# Gamma carbonic anhydrase minibinder: side chains at the interface

## The site and the starting design

The target is a gamma carbonic anhydrase family protein from Planctomycetota, possibly one domain of a longer chain. The chosen site poses a mixed chemical problem. Much of it is small and hydrophobic, valines, alanines and glycines that offer shallow surfaces and exposed backbone, while one edge carries an arginine next to a glutamate. A binder has to cover the greasy part and also satisfy the charges.

Target sequence: MTDETRRVLLPRGEALVANSATVLGRVRLGARVSVWYSAVVRGDSDAISLGELTNVQDGAVIHADTGVPNDIGAWVTIGHGAVVHGRRVGDRCLIGIGAVVLGGAEIGDECIVAAGAVVREGAVIPPRSLVAGVPAKRLREVTPEEAAAFVSHAEHYWELAQGHQPPGWS

The binder is a 66-residue, three-helix minibinder.

Starting sequence: SREEQIQIMKEGMPFYGETSLEVLEEAREGAQEMVDEPKSPMEKEMGEMGVEAFDQMIEEYKRKHQ

Every structure and outcome below was computed; none of these effects has been checked at the bench.

In the starting model, binder helix 1 laid Ile8 and Met9 over the target's Ile97, Ala115, Gly116 and Val134. Helix 2 placed Ala31 and Met34 near Val134, and helix 3 placed Met46 on Val100 and Val118. The loop between helices 2 and 3, with Glu43 just beyond it, met the target's Arg120 and Glu121.

## Glu43 and the outer side of helix 1

The first mutant was Glu43Arg. Binder Glu43 formed a salt bridge with the target's Arg120, packed on Leu102 and Arg120, and hydrogen-bonded through its side chain to the backbone of Glu121. Predicted affinity fell sharply, and the parent sequence stayed as it was. The model gave Arg43 no reliable placement. The likely reason is charge: the mutation set one arginine against another.

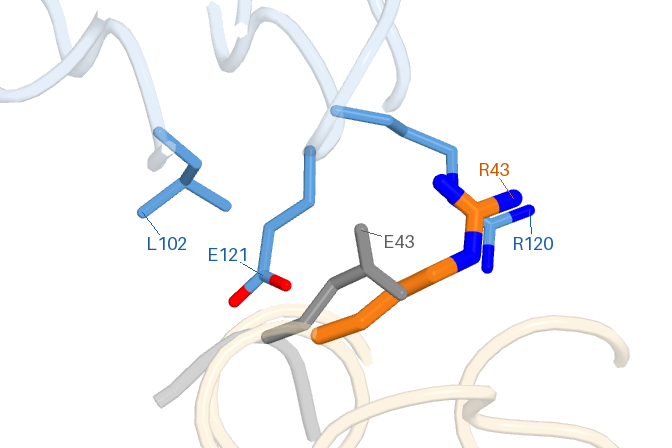
Close-up of Glu43Arg laid onto the parent's pose, with the old side chain gray, the new one orange, and the target's Leu102, Arg120 and Glu121 blue. Here and below, any dashes link polar atoms that lie close in one sampled model; the description keeps to bonds found in a majority of the models.

The next mutant, Phe15Lys, changed a helix 1 residue with no lasting contact to the target. It scored far above the parent sequence and replaced it. Lys15 made no steady contact either, but nearby Met13 now packed on the target's Ala132, and Tyr16 on Ile112 and Ala114. A charged side chain probably suits a position facing water better than a bare aromatic ring does.

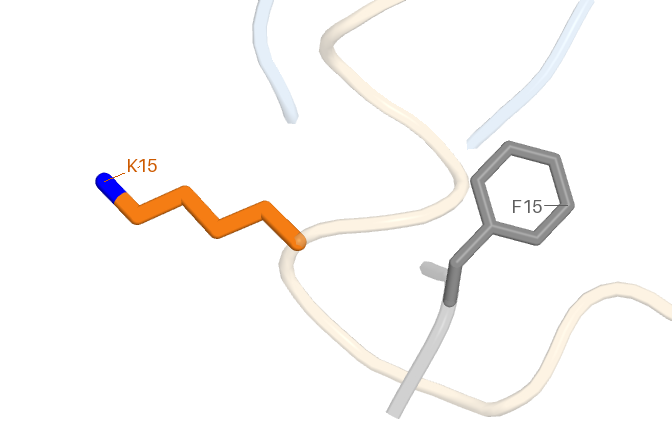
Close-up of Phe15Lys, with the old binder laid onto the new pose and no target residue close enough to be drawn.

## Helices 2 and 3 over the valines

Glu26Gln/Met46Ile paired a helix 2 residue that only grazed the target's Lys137 with a helix 3 methionine packed on Val100 and Val118. The modelled interface deteriorated badly, so the parent sequence was kept. Gln26 lost the slight contact with Lys137, and Ile46 held Val118 but not Val100. The shorter reach of isoleucine may have mattered, though the pair cannot be separated.

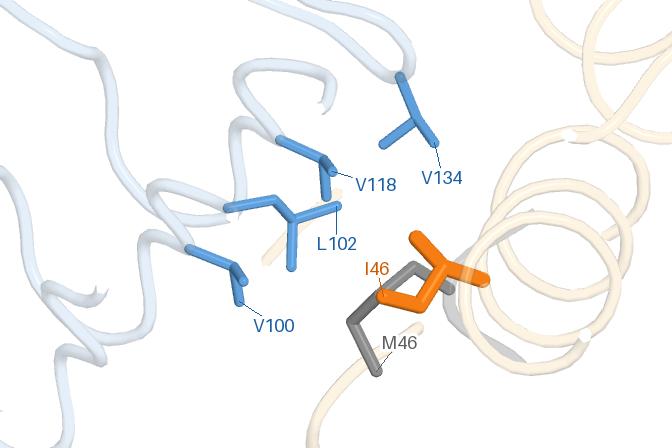
Close-up of Met46Ile, with the target's Val100, Leu102, Val118 and Val134.

Ala31Tyr/Phe54Leu changed two residues that met at the target's Val134. Ala31, in helix 2, shared a backbone-to-backbone hydrogen bond with it, while Phe54, in helix 3, packed on it and on Gly133. The double mutant was predicted to be very harmful and was dropped. Neither new side chain settled into a dependable position. Tyrosine's bulk may have crowded the helix, but Leu54 could equally have contributed.

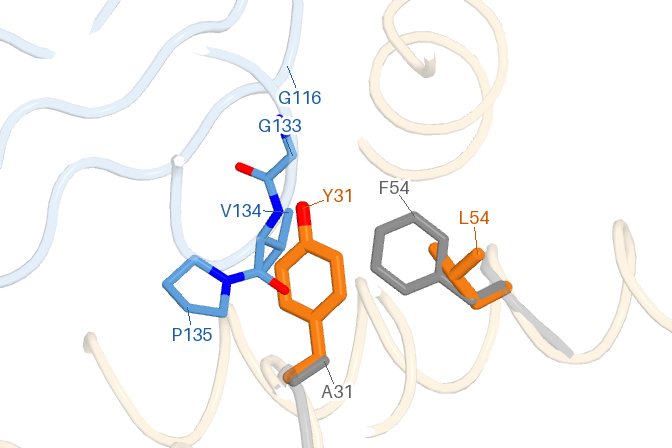
Close-up of Ala31Tyr/Phe54Leu laid onto the parent's pose, with the target's Gly116, Gly133, Val134 and Pro135.

## The Arg120 corner, helix 2 and the loop

Glu43Asp returned to the acid that bridged the target's Arg120, this time keeping the charge and shortening the side chain. In the parent sequence, Glu43 also packed on Leu102, Arg120 and Glu121 and bonded to the backbone of Glu121. The mutant scored below the parent, a plain loss but a smaller one than with arginine, and was not kept. Asp43 retained the salt bridge but lost the packing and the bond to Glu121, probably because it was too short to do all three jobs.

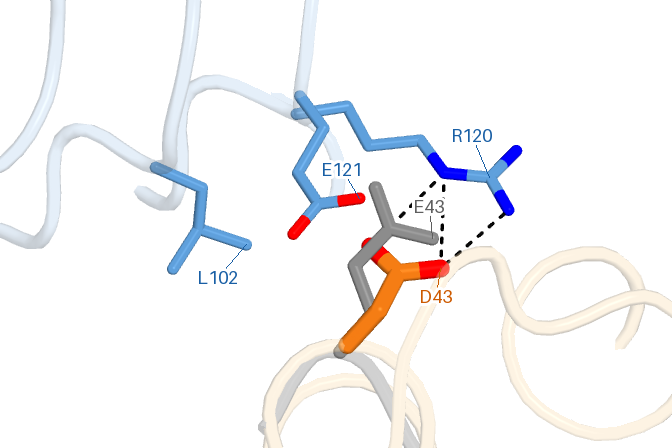
Close-up of Glu43Asp, with the target's Leu102, Arg120 and Glu121.

Ala27Phe/Ala31Lys enlarged two small helix 2 residues. Ala27 made only passing contact with the target's Val134, to which Ala31 was held by the backbone hydrogen bond. Predicted affinity dropped by a large margin, and the parent sequence stood. The model could not place either new residue with confidence. Added size along this face, plus a charge near a valine, is a plausible cause, with the shares unknown.

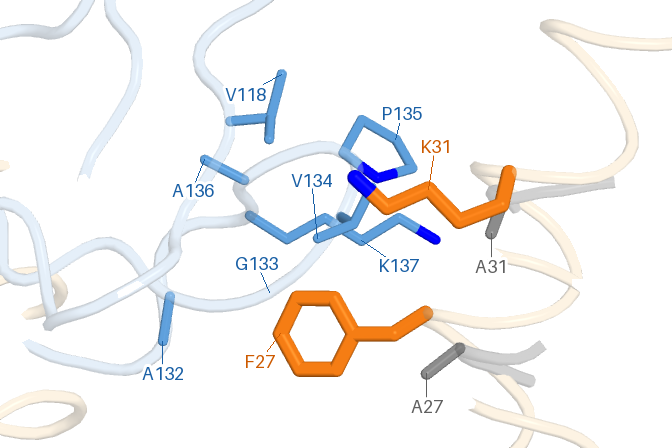
Close-up of Ala27Phe/Ala31Lys laid onto the parent's pose, with the target's Val118, Ala132, Gly133, Val134, Pro135, Ala136 and Lys137.

Lys39Tyr altered the loop, where the side chain of Lys39 bonded to the backbone of the target's Glu121 and packed against that residue. The mutation was predicted to be harmful, and the parent sequence was retained. Tyr39 packed on both Arg120 and Glu121 but made no hydrogen bond, and Met34 of the binder lost its packing on Val134. Swapping a positive charge beside a glutamate for a neutral ring probably cost more than the extra packing returned.

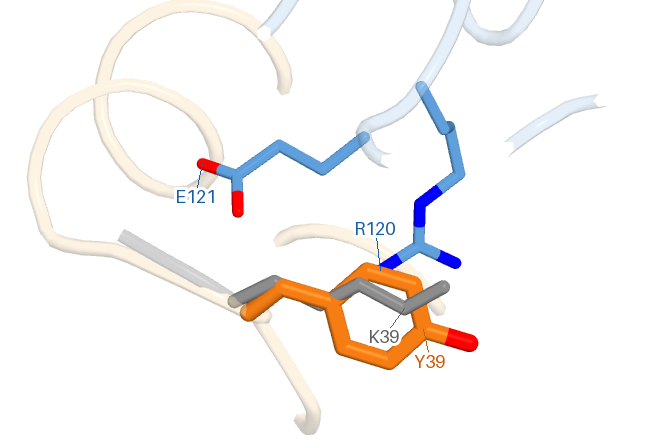
Close-up of Lys39Tyr, with the target's Arg120 and Glu121.

## Helix 1 with helix 2 and the loop

Met9Ser/Ala31Lys combined a helix 1 methionine packed on the target's Gly116 and Val134 with the helix 2 alanine bonded to Val134 through its backbone. The modelled interface deteriorated severely, and the mutant was discarded. No trustworthy placement emerged for Ser9 or Lys31. Serine offers much less hydrophobic surface than methionine, a likely handicap here, although Lys31 may have done the damage.

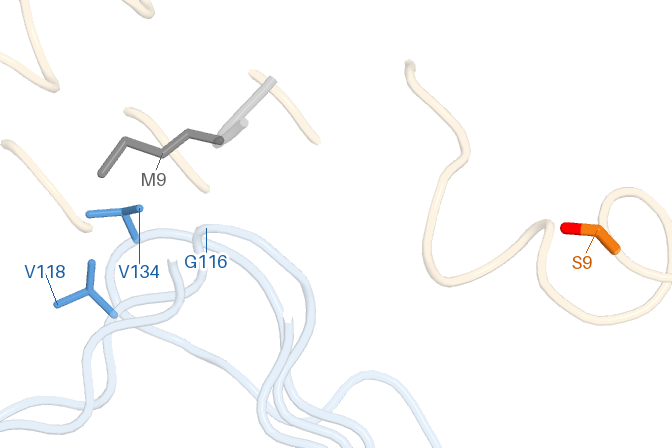
Close-up of Met9Ser laid onto the parent's pose, with the target's Gly116, Val118 and Val134.

Gly12Asn/Ser40Glu touched two separate places. Gly12, in helix 1, brushed the target's Ala114 and Ala115, and Ser40, in the loop, hydrogen-bonded to Glu121. The mutant scored far below the parent sequence, which carried on unchanged. Neither replacement was placed reliably. Glu40 would have put a second negative charge near Glu121, a probable source of repulsion, but the part played by Asn12 is unresolved.

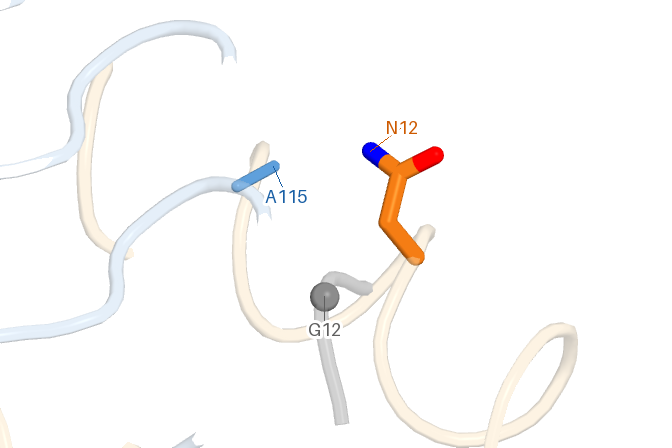
Close-up of Gly12Asn laid onto the parent's pose, with the target's Ala115.

## The Lys137 edge, Tyr16 and the loop

Glu26Asp shortened the helix 2 acid that lightly touched the target's Lys137. It was predicted to be harmless, scoring level with the parent sequence, and was not carried forward. Asp26 formed a salt bridge with Lys137, yet this brought no predicted gain. Charge pairs at exposed edges often add little, since water already serves both partners.

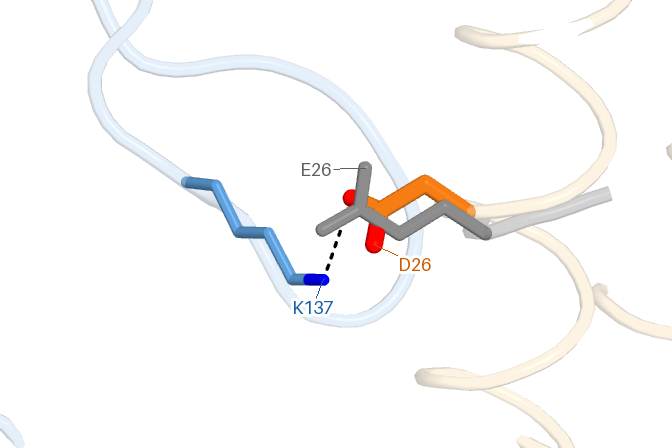
Close-up of Glu26Asp, with the target's Lys137.

Tyr16Phe/Lys39His joined helix 1 to the loop. Tyr16 packed on the target's Ile112, Ala114 and Leu130, while Lys39 bonded to the backbone of Glu121 and packed on it. Predicted affinity fell steeply, leaving the parent sequence in place. Phe16 merely grazed Leu139, His39 kept its packing but not its hydrogen bond, and Met13 let go of Ala132. Contacts were lost at both ends, so neither mutation can be singled out.

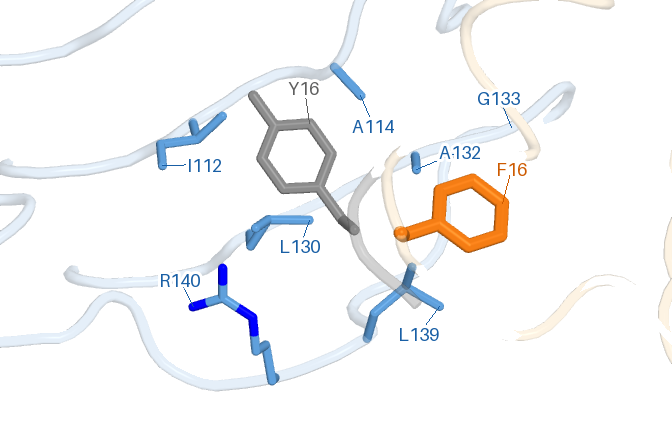
Close-up of Tyr16Phe, with the target's Ile112, Ala114, Leu130, Ala132, Gly133, Leu139 and Arg140.

Lys39Tyr/Glu43Lys changed both of the binder's charged contacts at the corner: Lys39 on the target's Glu121, and Glu43 on Leu102, Arg120 and Glu121. This mutant was predicted to be strongly harmful and went no further. The model found no convincing position for either residue. Lys43 would have faced Arg120 with like charge, the probable main fault, on top of the loss of Lys39.

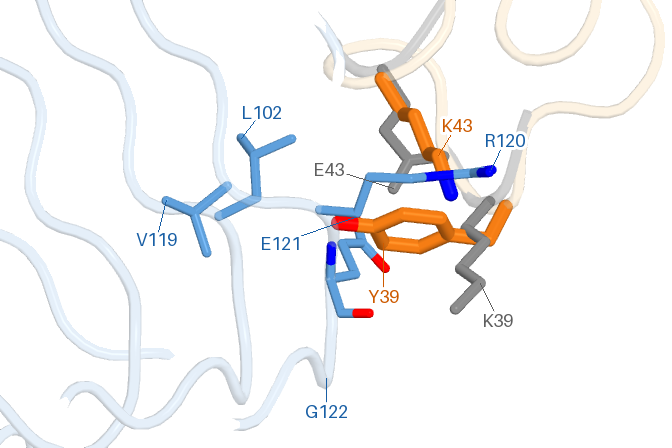
Close-up of Lys39Tyr/Glu43Lys laid onto the parent's pose, with the target's Leu102, Val119, Arg120, Glu121 and Gly122.

Glu26Tyr/Gly30Arg placed two large side chains on helix 2, where Glu26 had skimmed the target's Lys137 and Gly30 had skimmed Val134 and Pro135. The modelled interface worsened greatly, and the parent sequence remained. Neither Tyr26 nor Arg30 was positioned with any certainty. Arginine's bulk in place of glycine is a reasonable suspect, not a proven one.

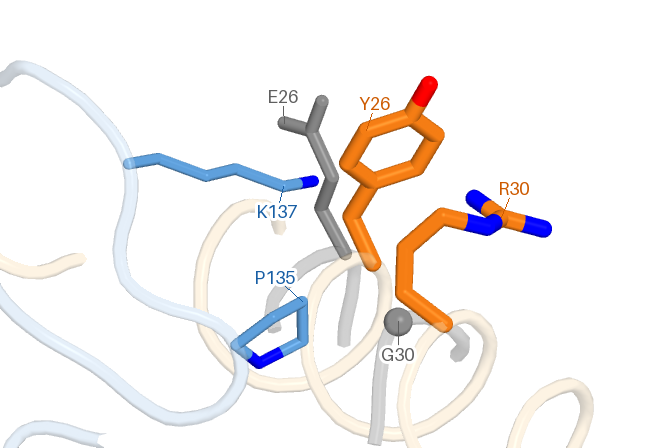
Close-up of Glu26Tyr/Gly30Arg laid onto the parent's pose, with the target's Pro135 and Lys137.

## Position 54 and the Gly12 to Pro14 stretch

Phe54Tyr took up the helix 3 aromatic packed on the target's Gly133 and Val134. The modelled interface improved, and the mutant became the parent sequence. Tyr54 still packed on Val134 and gained a side-chain hydrogen bond to its backbone, even as Met13 lost Ala132 and Ala31 lost its backbone bond to Val134. Tyrosine probably helped by keeping the ring while adding a polar group.

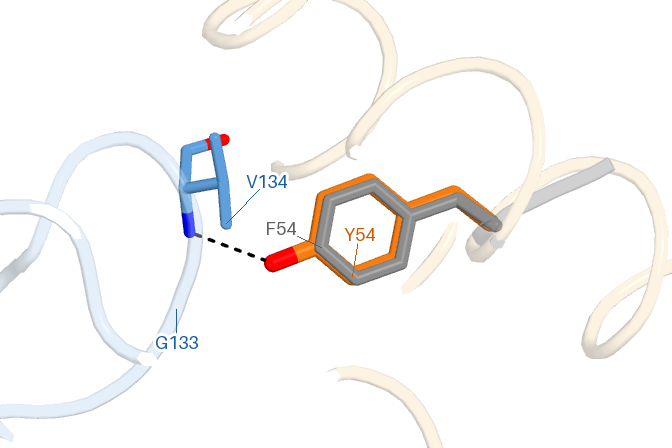
Close-up of Phe54Tyr, with the target's Gly133 and Val134.

Met13Tyr/Pro14Lys altered neighbours on helix 1: Met13 had only a faint contact with the target's Ala132, and Pro14 had none that lasted. The pair scored above the parent sequence and took its place. Tyr13 lightly touched Ala115 and Gly133, and Lys14 stayed free of the target. These contacts do not account for the gain, nor show which mutation brought it.

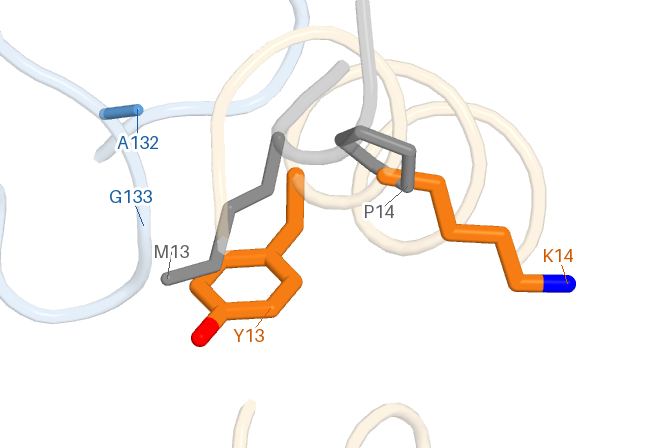
Close-up of Met13Tyr/Pro14Lys, with the target's Ala132 and Gly133.

Gly12Trp/Met46Leu matched a glycine grazing the target's Ala114 and Ala115 with the methionine on Val100 and Val118. Predicted affinity fell heavily, and the parent sequence was kept. Trp12 did pack on both alanines, and Leu46 packed on Leu102 and Val118, but Val100 was lost, as were Tyr16's packing on Ala114 and Ala31's on Val134. Tryptophan's size may have disturbed its neighbours, though Leu46 could share the blame.

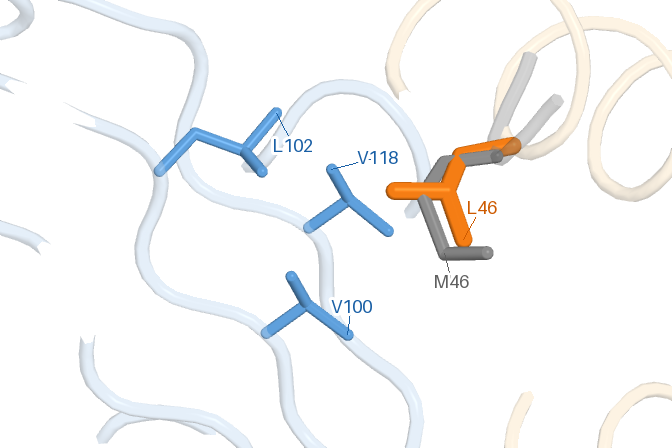
Close-up of Met46Leu, with the target's Val100, Leu102 and Val118.

## The final design

The best design was the Met13Tyr/Pro14Lys mutant, which also carried Phe15Lys and Phe54Tyr. It scored far above the starting design, with a confidently predicted interface.

Final sequence: SREEQIQIMKEGYKKYGETSLEVLEEAREGAQEMVDEPKSPMEKEMGEMGVEAYDQMIEEYKRKHQ

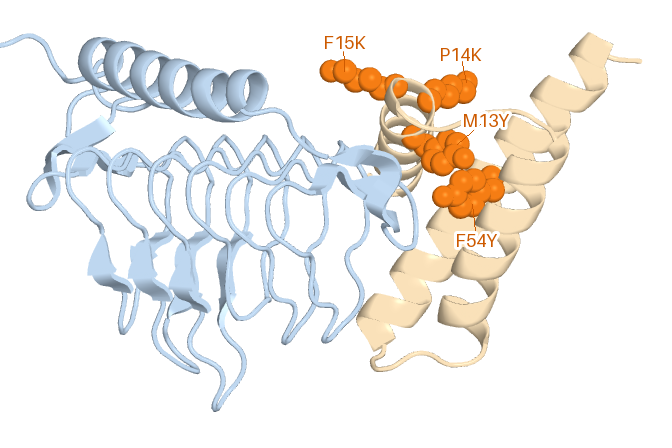
The whole final complex, with the target pale blue, the binder pale orange, and side chains that differ from the start shown as orange spheres.

## What this target wants from a binder

The predictions favor an acid as long as glutamate at binder position 43, where it can pair with the target's Arg120 and still reach Glu121. Aspartate was too little, and both positively charged replacements fared much worse, though lysine was tried only alongside Lys39Tyr. At position 39 they favor lysine beside Glu121; tyrosine alone was harmful, and histidine failed only as part of a pair.

Against Val134, the model favored an aromatic ring with a polar group at position 54. Small residues at 12, 27, 30 and 31, and methionine at 9 and 46, look worth keeping, but every test there was a double mutant, so that advice is tentative. The same caution covers Tyr16 and Ser40.

Where helix 1 turns away from the target, lysine at 15 was clearly favored over phenylalanine, while Tyr13 and Lys14 earned their place only together. At position 26, a new salt bridge to Lys137 bought nothing. On these predictions, the things to avoid are positive charge facing Arg120, lost hydrogen bonds at Glu121 and, less certainly, bulk where the helices sit close to the target.